The target is the addiction module toxin RelE from Actinoplanes.

Target sequence: MRLNSGVTRMNKQPDPTPATWTIEVCKTRAGREPFTTFLSSLNPYQRAIAATAIRTVLATRGHAVCETEWGKPLGKGLYEFRVRRTLAAICSEAGIEPPSGIPGGGRVLLRVFFVAYGDRIVLLLGGYNKGRDPSRFRQLREIRRARSILREFRRDQ

Starting binder: RRIIRFRDISEEEARAAMRNPVLRFLVEQLKNLDLDPKNREFFALVIRIMVRDLDRERRRRRRRRR

Computed backbone of the complex, before any changes:
Amino acid sequence: MRLNSGVTRMNKQPDPTPATWTIEVCKTRAGREPFTTFLSSLNPYQRAIAATAIRTVLATRGHAVCETEWGKPLGKGLYEFRVRRTLAAICSEAGIEPPSGIPGGGRVLLRVFFVAYGDRIVLLLGGYNKGRDPSRFRQLREIRRARSILREFRRDQ
Amino acid sequence: RRIIRFRDISEEEARAAMRNPVLRFLVEQLKNLDLDPKNREFFALVIRIMVRDLDRERRRRRRRRR
Repeated sequence: MRLNSGVTRMNKQPDPTPATWTIEVCKTRAGREPFTTFLSSLNPYQRAIAATAIRTVLATRGHAVCETEWGKPLGKGLYEFRVRRTLAAICSEAGIEPPSGIPGGGRVLLRVFFVAYGDRIVLLLGGYNKGRDPSRFRQLREIRRARSILREFRRDQ
Repeated sequence: RRIIRFRDISEEEARAAMRNPVLRFLVEQLKNLDLDPKNREFFALVIRIMVRDLDRERRRRRRRRR
């Protein structure tokens, strides 16, 4: 019986150190960093949300985020990471103490474009704040921009 | 592809974190990330961007006197 081995699957043994995906920020040939530009367009609270979500969800799961509400495959290896949480909710889900002294933020709706490559590497290609501009035109433009960046990255490999 | 080391956060950047609760939260998160140095570098990049933006905003406010 498996119980005589001293371990049962139902008890959820303490996890070993989970495999962590490496987060990289894409730099184009022109020297631009589209993800860095995206972060600069956010307010400090939204930046904290993006960074914390990327650390606790994206870096933990890589493209497997697309098995949940956190992600969507866009085809041809392009992925969209979808952040629809408050900072407090992200912290709660990750088992991190939520910040004190920060006013409660409204809902955010952030999209981050990425590709997975190599040995568990997530390359951040850009993003936008869908909560500020929900139009289908903006969405299609941002996806097209991310595809262009991805094509350039692949040529340089 | 540039990887920014955790030790690239200056004393000036650390002092700015003392004055901003969001920055302080991110710096605390950075201190608790001990398993993947490259993801520490990502967090340090975010902190650097925030410090630079806060400094630019402070300069703009000083120059916008009417």

All structures and binding outcomes here were computed, and none was measured.

## Step 1: Positions 26, 36 and 46

The binder changes were L to F at position 26, D to S at 36 and V to I at 46. The old residues touched the target's A48, T20 and A51, respectively. Honestly, this mutant looked like a big step backward in predicted binding. No reliable pose emerged, perhaps because larger side chains crowded the two alanines.

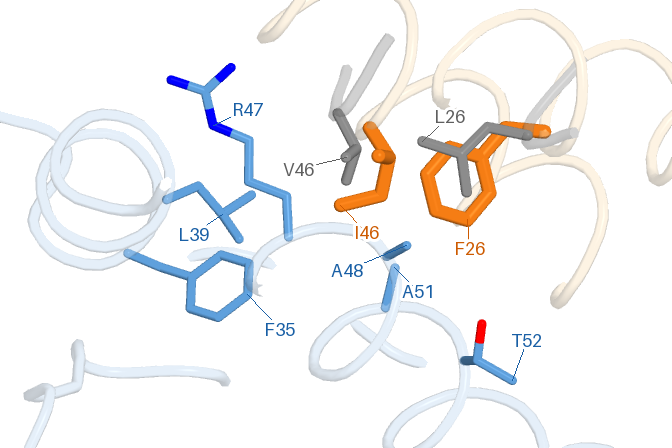
L26F and V46I near the target's A48 and A51, with old side chains gray, new ones orange and target residues blue. These views use one predicted model apiece and draw its polar contacts as dashes; the discussion ignores those that don't recur across predictions.

## Step 2: Positions 33, 39 and 53

Next came L to E at position 33, N to Y at 39 and D to S at 53. L33 touched the target's R55, N39 hydrogen-bonded to its W21 and I23 backbone, and D53 salt-bridged its R47. For this variant, the modelled interface bound far worse. Without a trustworthy pose, no single change could be blamed.

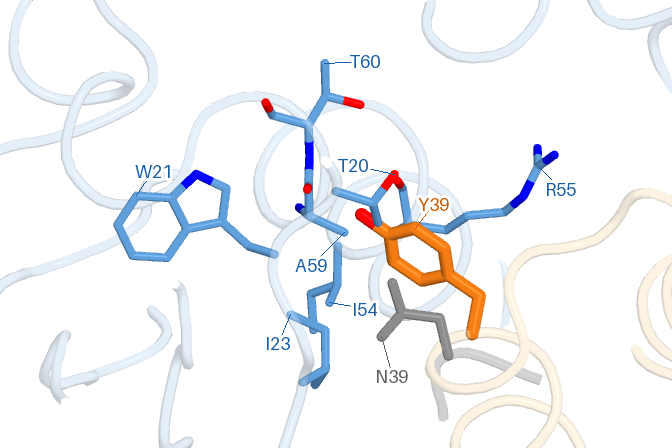
N39Y laid onto the parent's pose, near the target's W21 and I23.

## Step 3: Position 3

I to R at position 3 replaced a loop residue with no steady target contact. The binder with R3 was predicted to outbind the parent, and took its place. R3 made no steady contact either, so the contacts did not explain the gain.

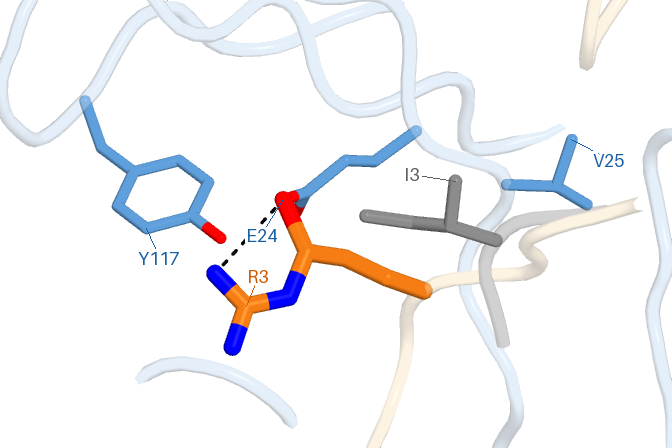
I3R near the target's E24, V25 and Y117, with the old binder laid onto the new pose.

## Step 4: Positions 22, 29 and 33

This step combined V to H at position 22, Q to M at 29 and L to F at 33. V22 touched the target's P44 and I102, Q29 hydrogen-bonded to its R55 and touched I96, and L33 leaned on R55. The set appeared highly detrimental to predicted binding. H22 added the target's Y45 and A48, F33 added I96, and M29 touched T52 instead. Losing the glutamine's hydrogen bond may have outweighed the added packing.

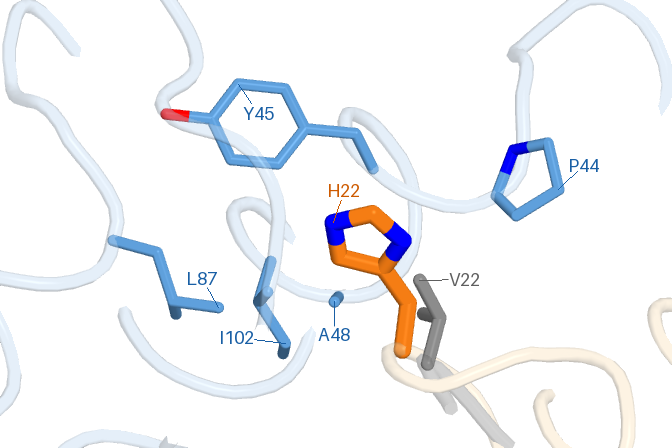
V22H among the target's P44, Y45, A48 and I102.

## Step 5: Positions 43 and 50

F to M at position 43 came with M to H at 50, both in binder helix 3. F43 lay against the target's A51 and R55, and M50 against its P44 and R47. This mutant looked like an improvement in the model and became the parent. Both positions kept their partners, H50 added a hydrogen bond to the target's R47, and binder I49 reached the target's S40. That bond may have helped, though neither change was tested alone.

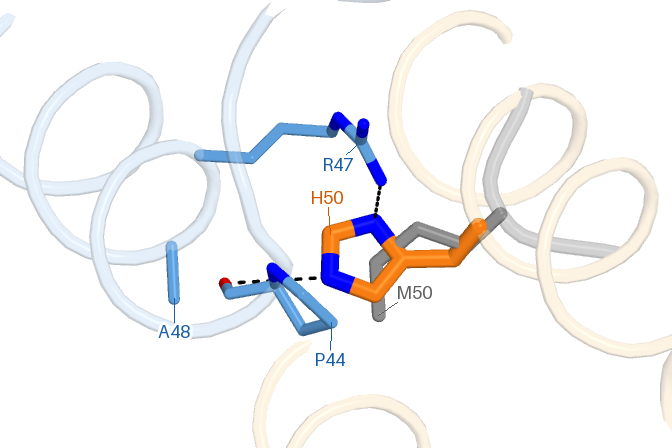
M50H beside the target's P44 and R47.

## Step 6: Positions 33, 49 and 50

The changes were L to Y at position 33, I to V at 49 and H to F at 50. On the target, L33 touched R55, I49 touched L39, S40 and R47, and H50 touched P44 and hydrogen-bonded to R47. This variant was computed to bind better, and all three changes were kept.

The pose shifted. Y33 nestled against the target's D15, P16 and I96 and hydrogen-bonded to its E97 backbone. V49 moved to the target's T36, while F50 stayed on P44 and R47 without the hydrogen bond. Binder F25 gained the target's A48, and binder D53 a hydrogen bond to S40, but binder N39 lost its backbone bonds and K38 its salt bridge to the target's E24. Tyrosine, offering both a ring and a hydroxyl, plausibly suited these target loops, but the credit could not be separated.

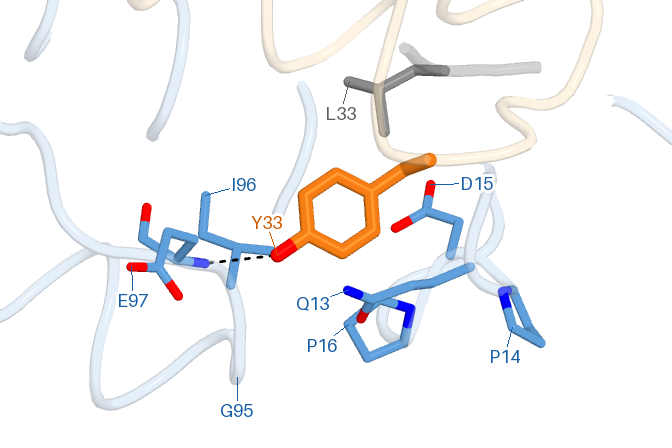
L33Y among the target's D15, P16, I96 and E97.

## Step 7: Position 58

R to D at position 58 reversed a charge with no steady target contact. It appeared inconsequential for predicted binding and was not kept. D58 also stayed clear of the target, which probably explained the tolerance.

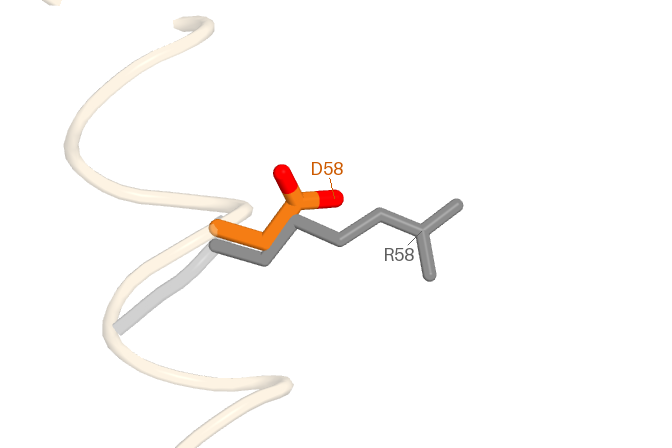
R58D, with no target residue close enough to draw.

## Step 8: Positions 42 and 50

F to K at position 42 was paired with F to Q at 50. F42 sat among the target's I23, F35, A51, I54 and L124, and F50 against its P44 and R47. Honestly, the prediction looked like a major setback. The model could not place the binder reliably, and a charge in that hydrophobic pocket was the likeliest cause.

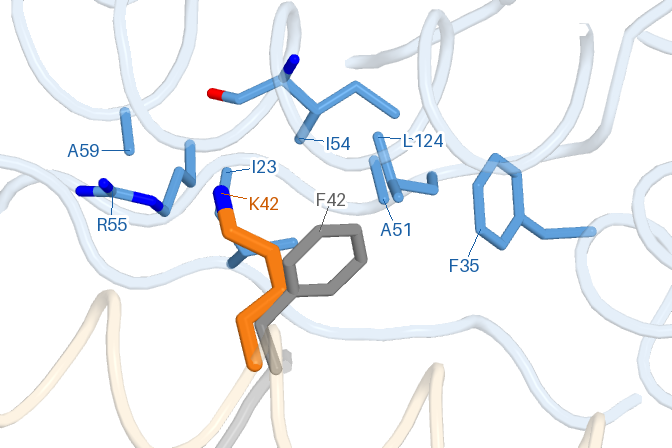
F42K laid onto the parent's pose, near the target's I23, F35, I54 and L124.

## Step 9: Positions 22, 44 and 65

This step made V to N at position 22, A to L at 44 and R to G at 65. Only V22 had steady contacts, with the target's P44 and I102. The modelled interface bound about the same, so the parent stayed. N22 kept both partners and added Y45 and A48, while L44 and G65 remained out of contact. Position 22 apparently did not have to be hydrophobic.

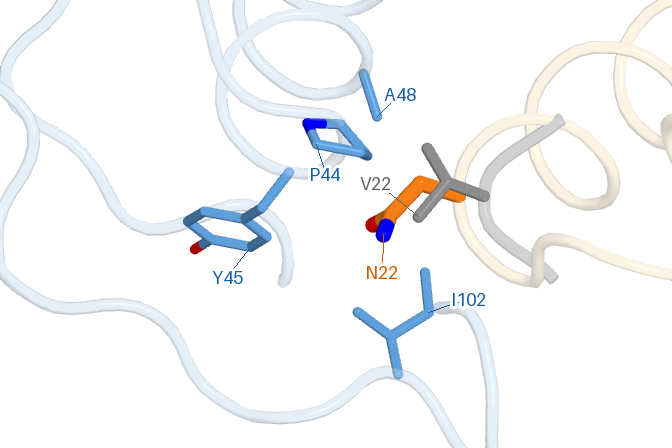
V22N beside the target's P44, Y45, A48 and I102.

## Step 10: Position 45

L to V at position 45 shortened a side chain resting on the target's V25. The binder with V45 underperformed the parent in the prediction. It lost that contact and only grazed the target's T36, suggesting that leucine's reach mattered.

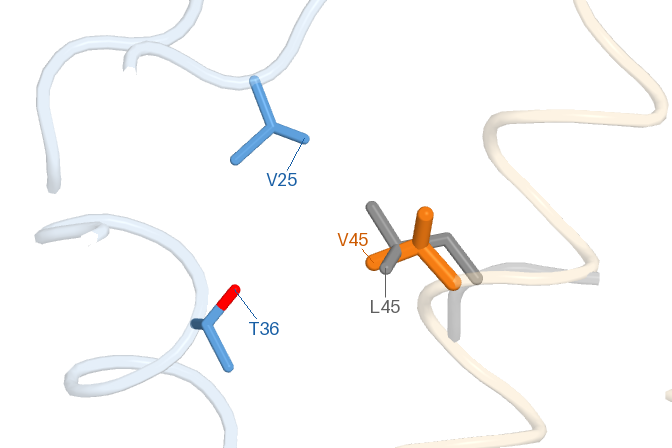
L45V near the target's V25 and T36.

## Step 11: Position 38

K to A at position 38 trimmed a residue touching the target's T22. The change appeared neutral for predicted binding and was dropped. A38 still touched T22, so lysine's length and charge seemed dispensable.

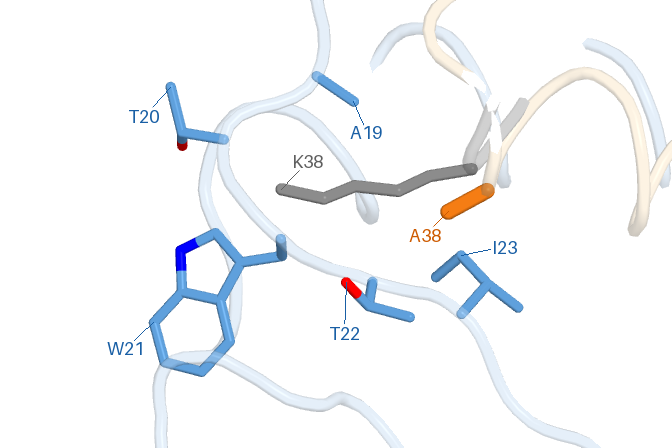
K38A beside the target's T22.

## Step 12: Positions 26, 34 and 46

Here the changes were L to T at position 26, D to A at 34 and V to G at 46. L26 and V46 covered the target's A48 and A51, and D34 shared a backbone hydrogen bond with its Q13. This mutant looked far weaker in the model. No dependable pose was found. Smaller residues may have left the alanines uncovered, and glycine may have loosened the binder's helix.

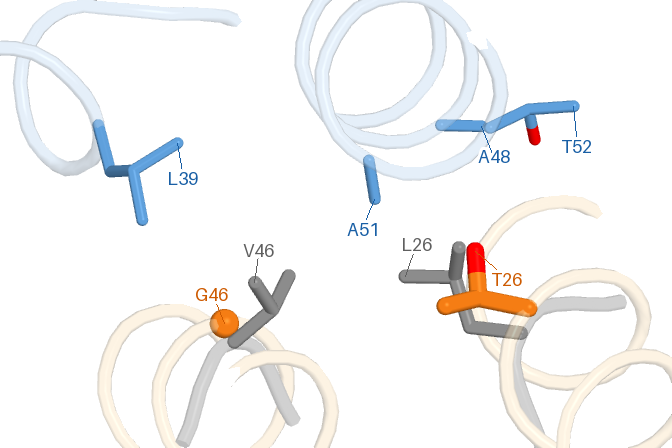
L26T and V46G near the target's A48 and A51.

## Step 13: Positions 22 and 29

V to A at position 22 came with Q to E at 29. V22 touched the target's P44 and I102, and Q29 hydrogen-bonded to its T52 and R55. This variant was predicted to bind far worse. A22 kept only P44, E29 salt-bridged R55 but lost T52, and binder Y33 lost the target's I96 and E97. The salt bridge apparently could not offset those losses.

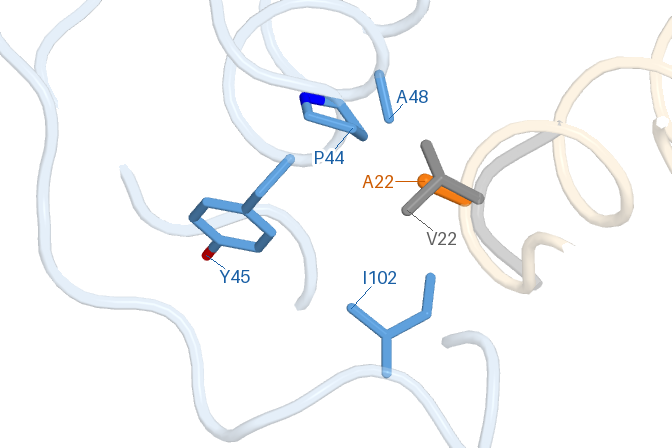
V22A near the target's P44 and I102.

## Step 14: Positions 19, 22 and 58

The changes were R to A at position 19, V to N at 22 and R to D at 58. V22 touched the target's P44 and I102, while neither arginine had a steady partner. This binder roughly matched the parent in predicted binding and was not kept. N22 traded I102 for Y45 and A48, perhaps an even exchange, and A19 and D58 stayed out of contact.

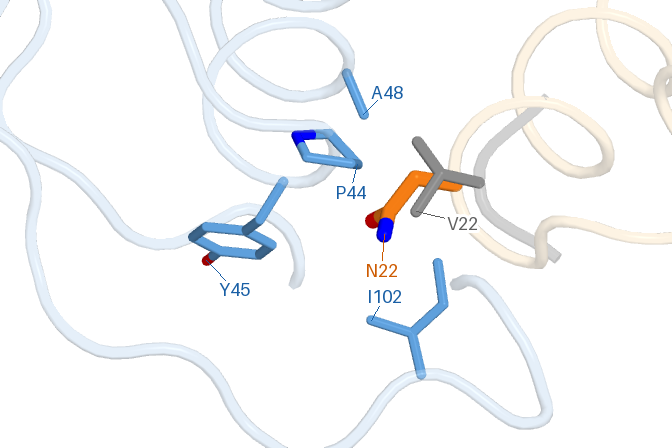
V22N near the target's P44, Y45, A48 and I102.

## Step 15: Positions 42 and 53

F to E at position 42 accompanied D to E at 53. F42 filled the target's hydrophobic pocket, and D53 bonded to its S40 and R47. The pair appeared severely detrimental to predicted binding. No credible pose emerged. As with lysine, burying a charge probably hurt, although the longer E53 may have contributed.

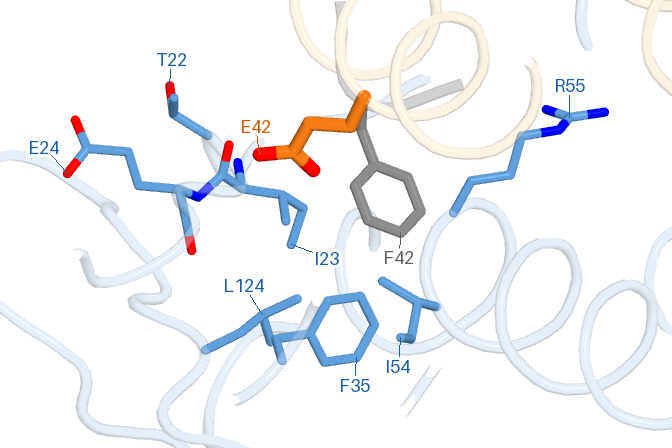
F42E laid onto the parent's pose, near the target's I23, F35, I54 and L124.

## Step 16: Positions 31, 38 and 42

This step made K to I at position 31, K to N at 38 and F to L at 42. K31 brushed the target's K12, K38 touched its T22, and F42 occupied the pocket. Honestly, the modelled result looked like a big step backward. I31 had no steady contact, N38 hydrogen-bonded to T22, and L42 reached only I54. Since position 38 had tolerated alanine, an underfilled pocket seemed the best explanation.

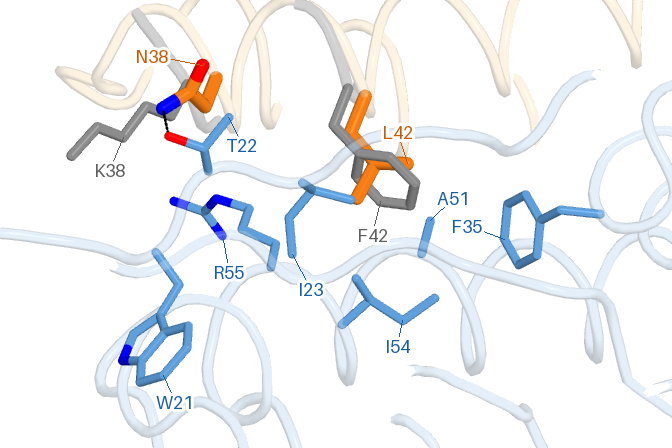
F42L and K38N near the target's T22, I23, F35 and I54.

## Step 17: Position 29

Q to Y at position 29 replaced the residue hydrogen-bonded to the target's T52 and R55. The variant was computed to bind far worse. Y29 lay against R55 and I96 without those bonds, and binder F25 and L35 lost the target's A48 and R55, respectively. Together with the methionine and glutamate variants, this suggested that the site suited an amide able to both donate and accept hydrogen bonds.

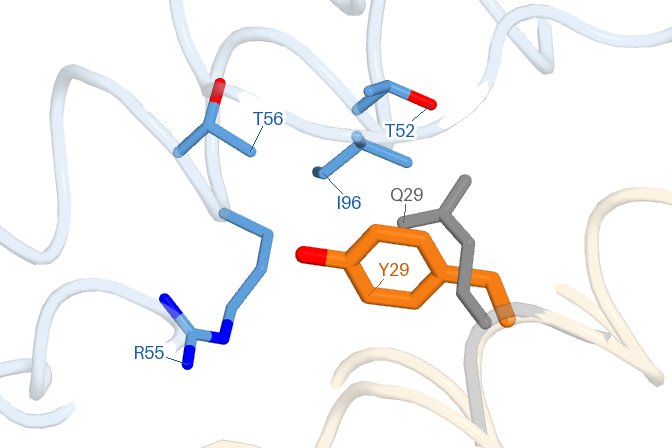
Q29Y near the target's T52, R55 and I96.

## What the predictions favored

The best design came from step 6 and carried R3, Y33, M43, V49 and F50. It was predicted to bind far better than the start, with a confidently modelled interface.

Final binder: RRRIRFRDISEEEARAAMRNPVLRFLVEQLKNYDLDPKNREFMALVIRVFVRDLDRERRRRRRRRR

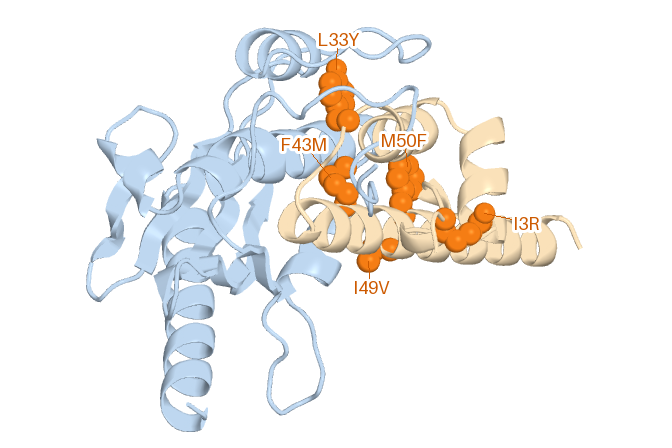
The final complex, with the target pale blue, the binder pale orange and side chains differing from the start as orange spheres.

The predictions favored a large aromatic at binder position 42 for the target's I23, F35, A51, I54 and L124 pocket, glutamine at 29 for its T52 and R55, and leucine at 45 for its V25. With less direct evidence, they favored Y33 against the target's loops, F50 and D53 around its R47, and medium hydrophobics at 26, 43 and 46 over its A48 and A51. Binder F25, against the target's L87, C91 and P99, was never varied.

Binder positions 38 and 58 looked tolerant, and 22 accepted asparagine. The clearest things to avoid were replacing Q29 and shortening L45. Charging or shrinking position 42 and resizing 26 and 46 also looked costly, though those were only tested in combination.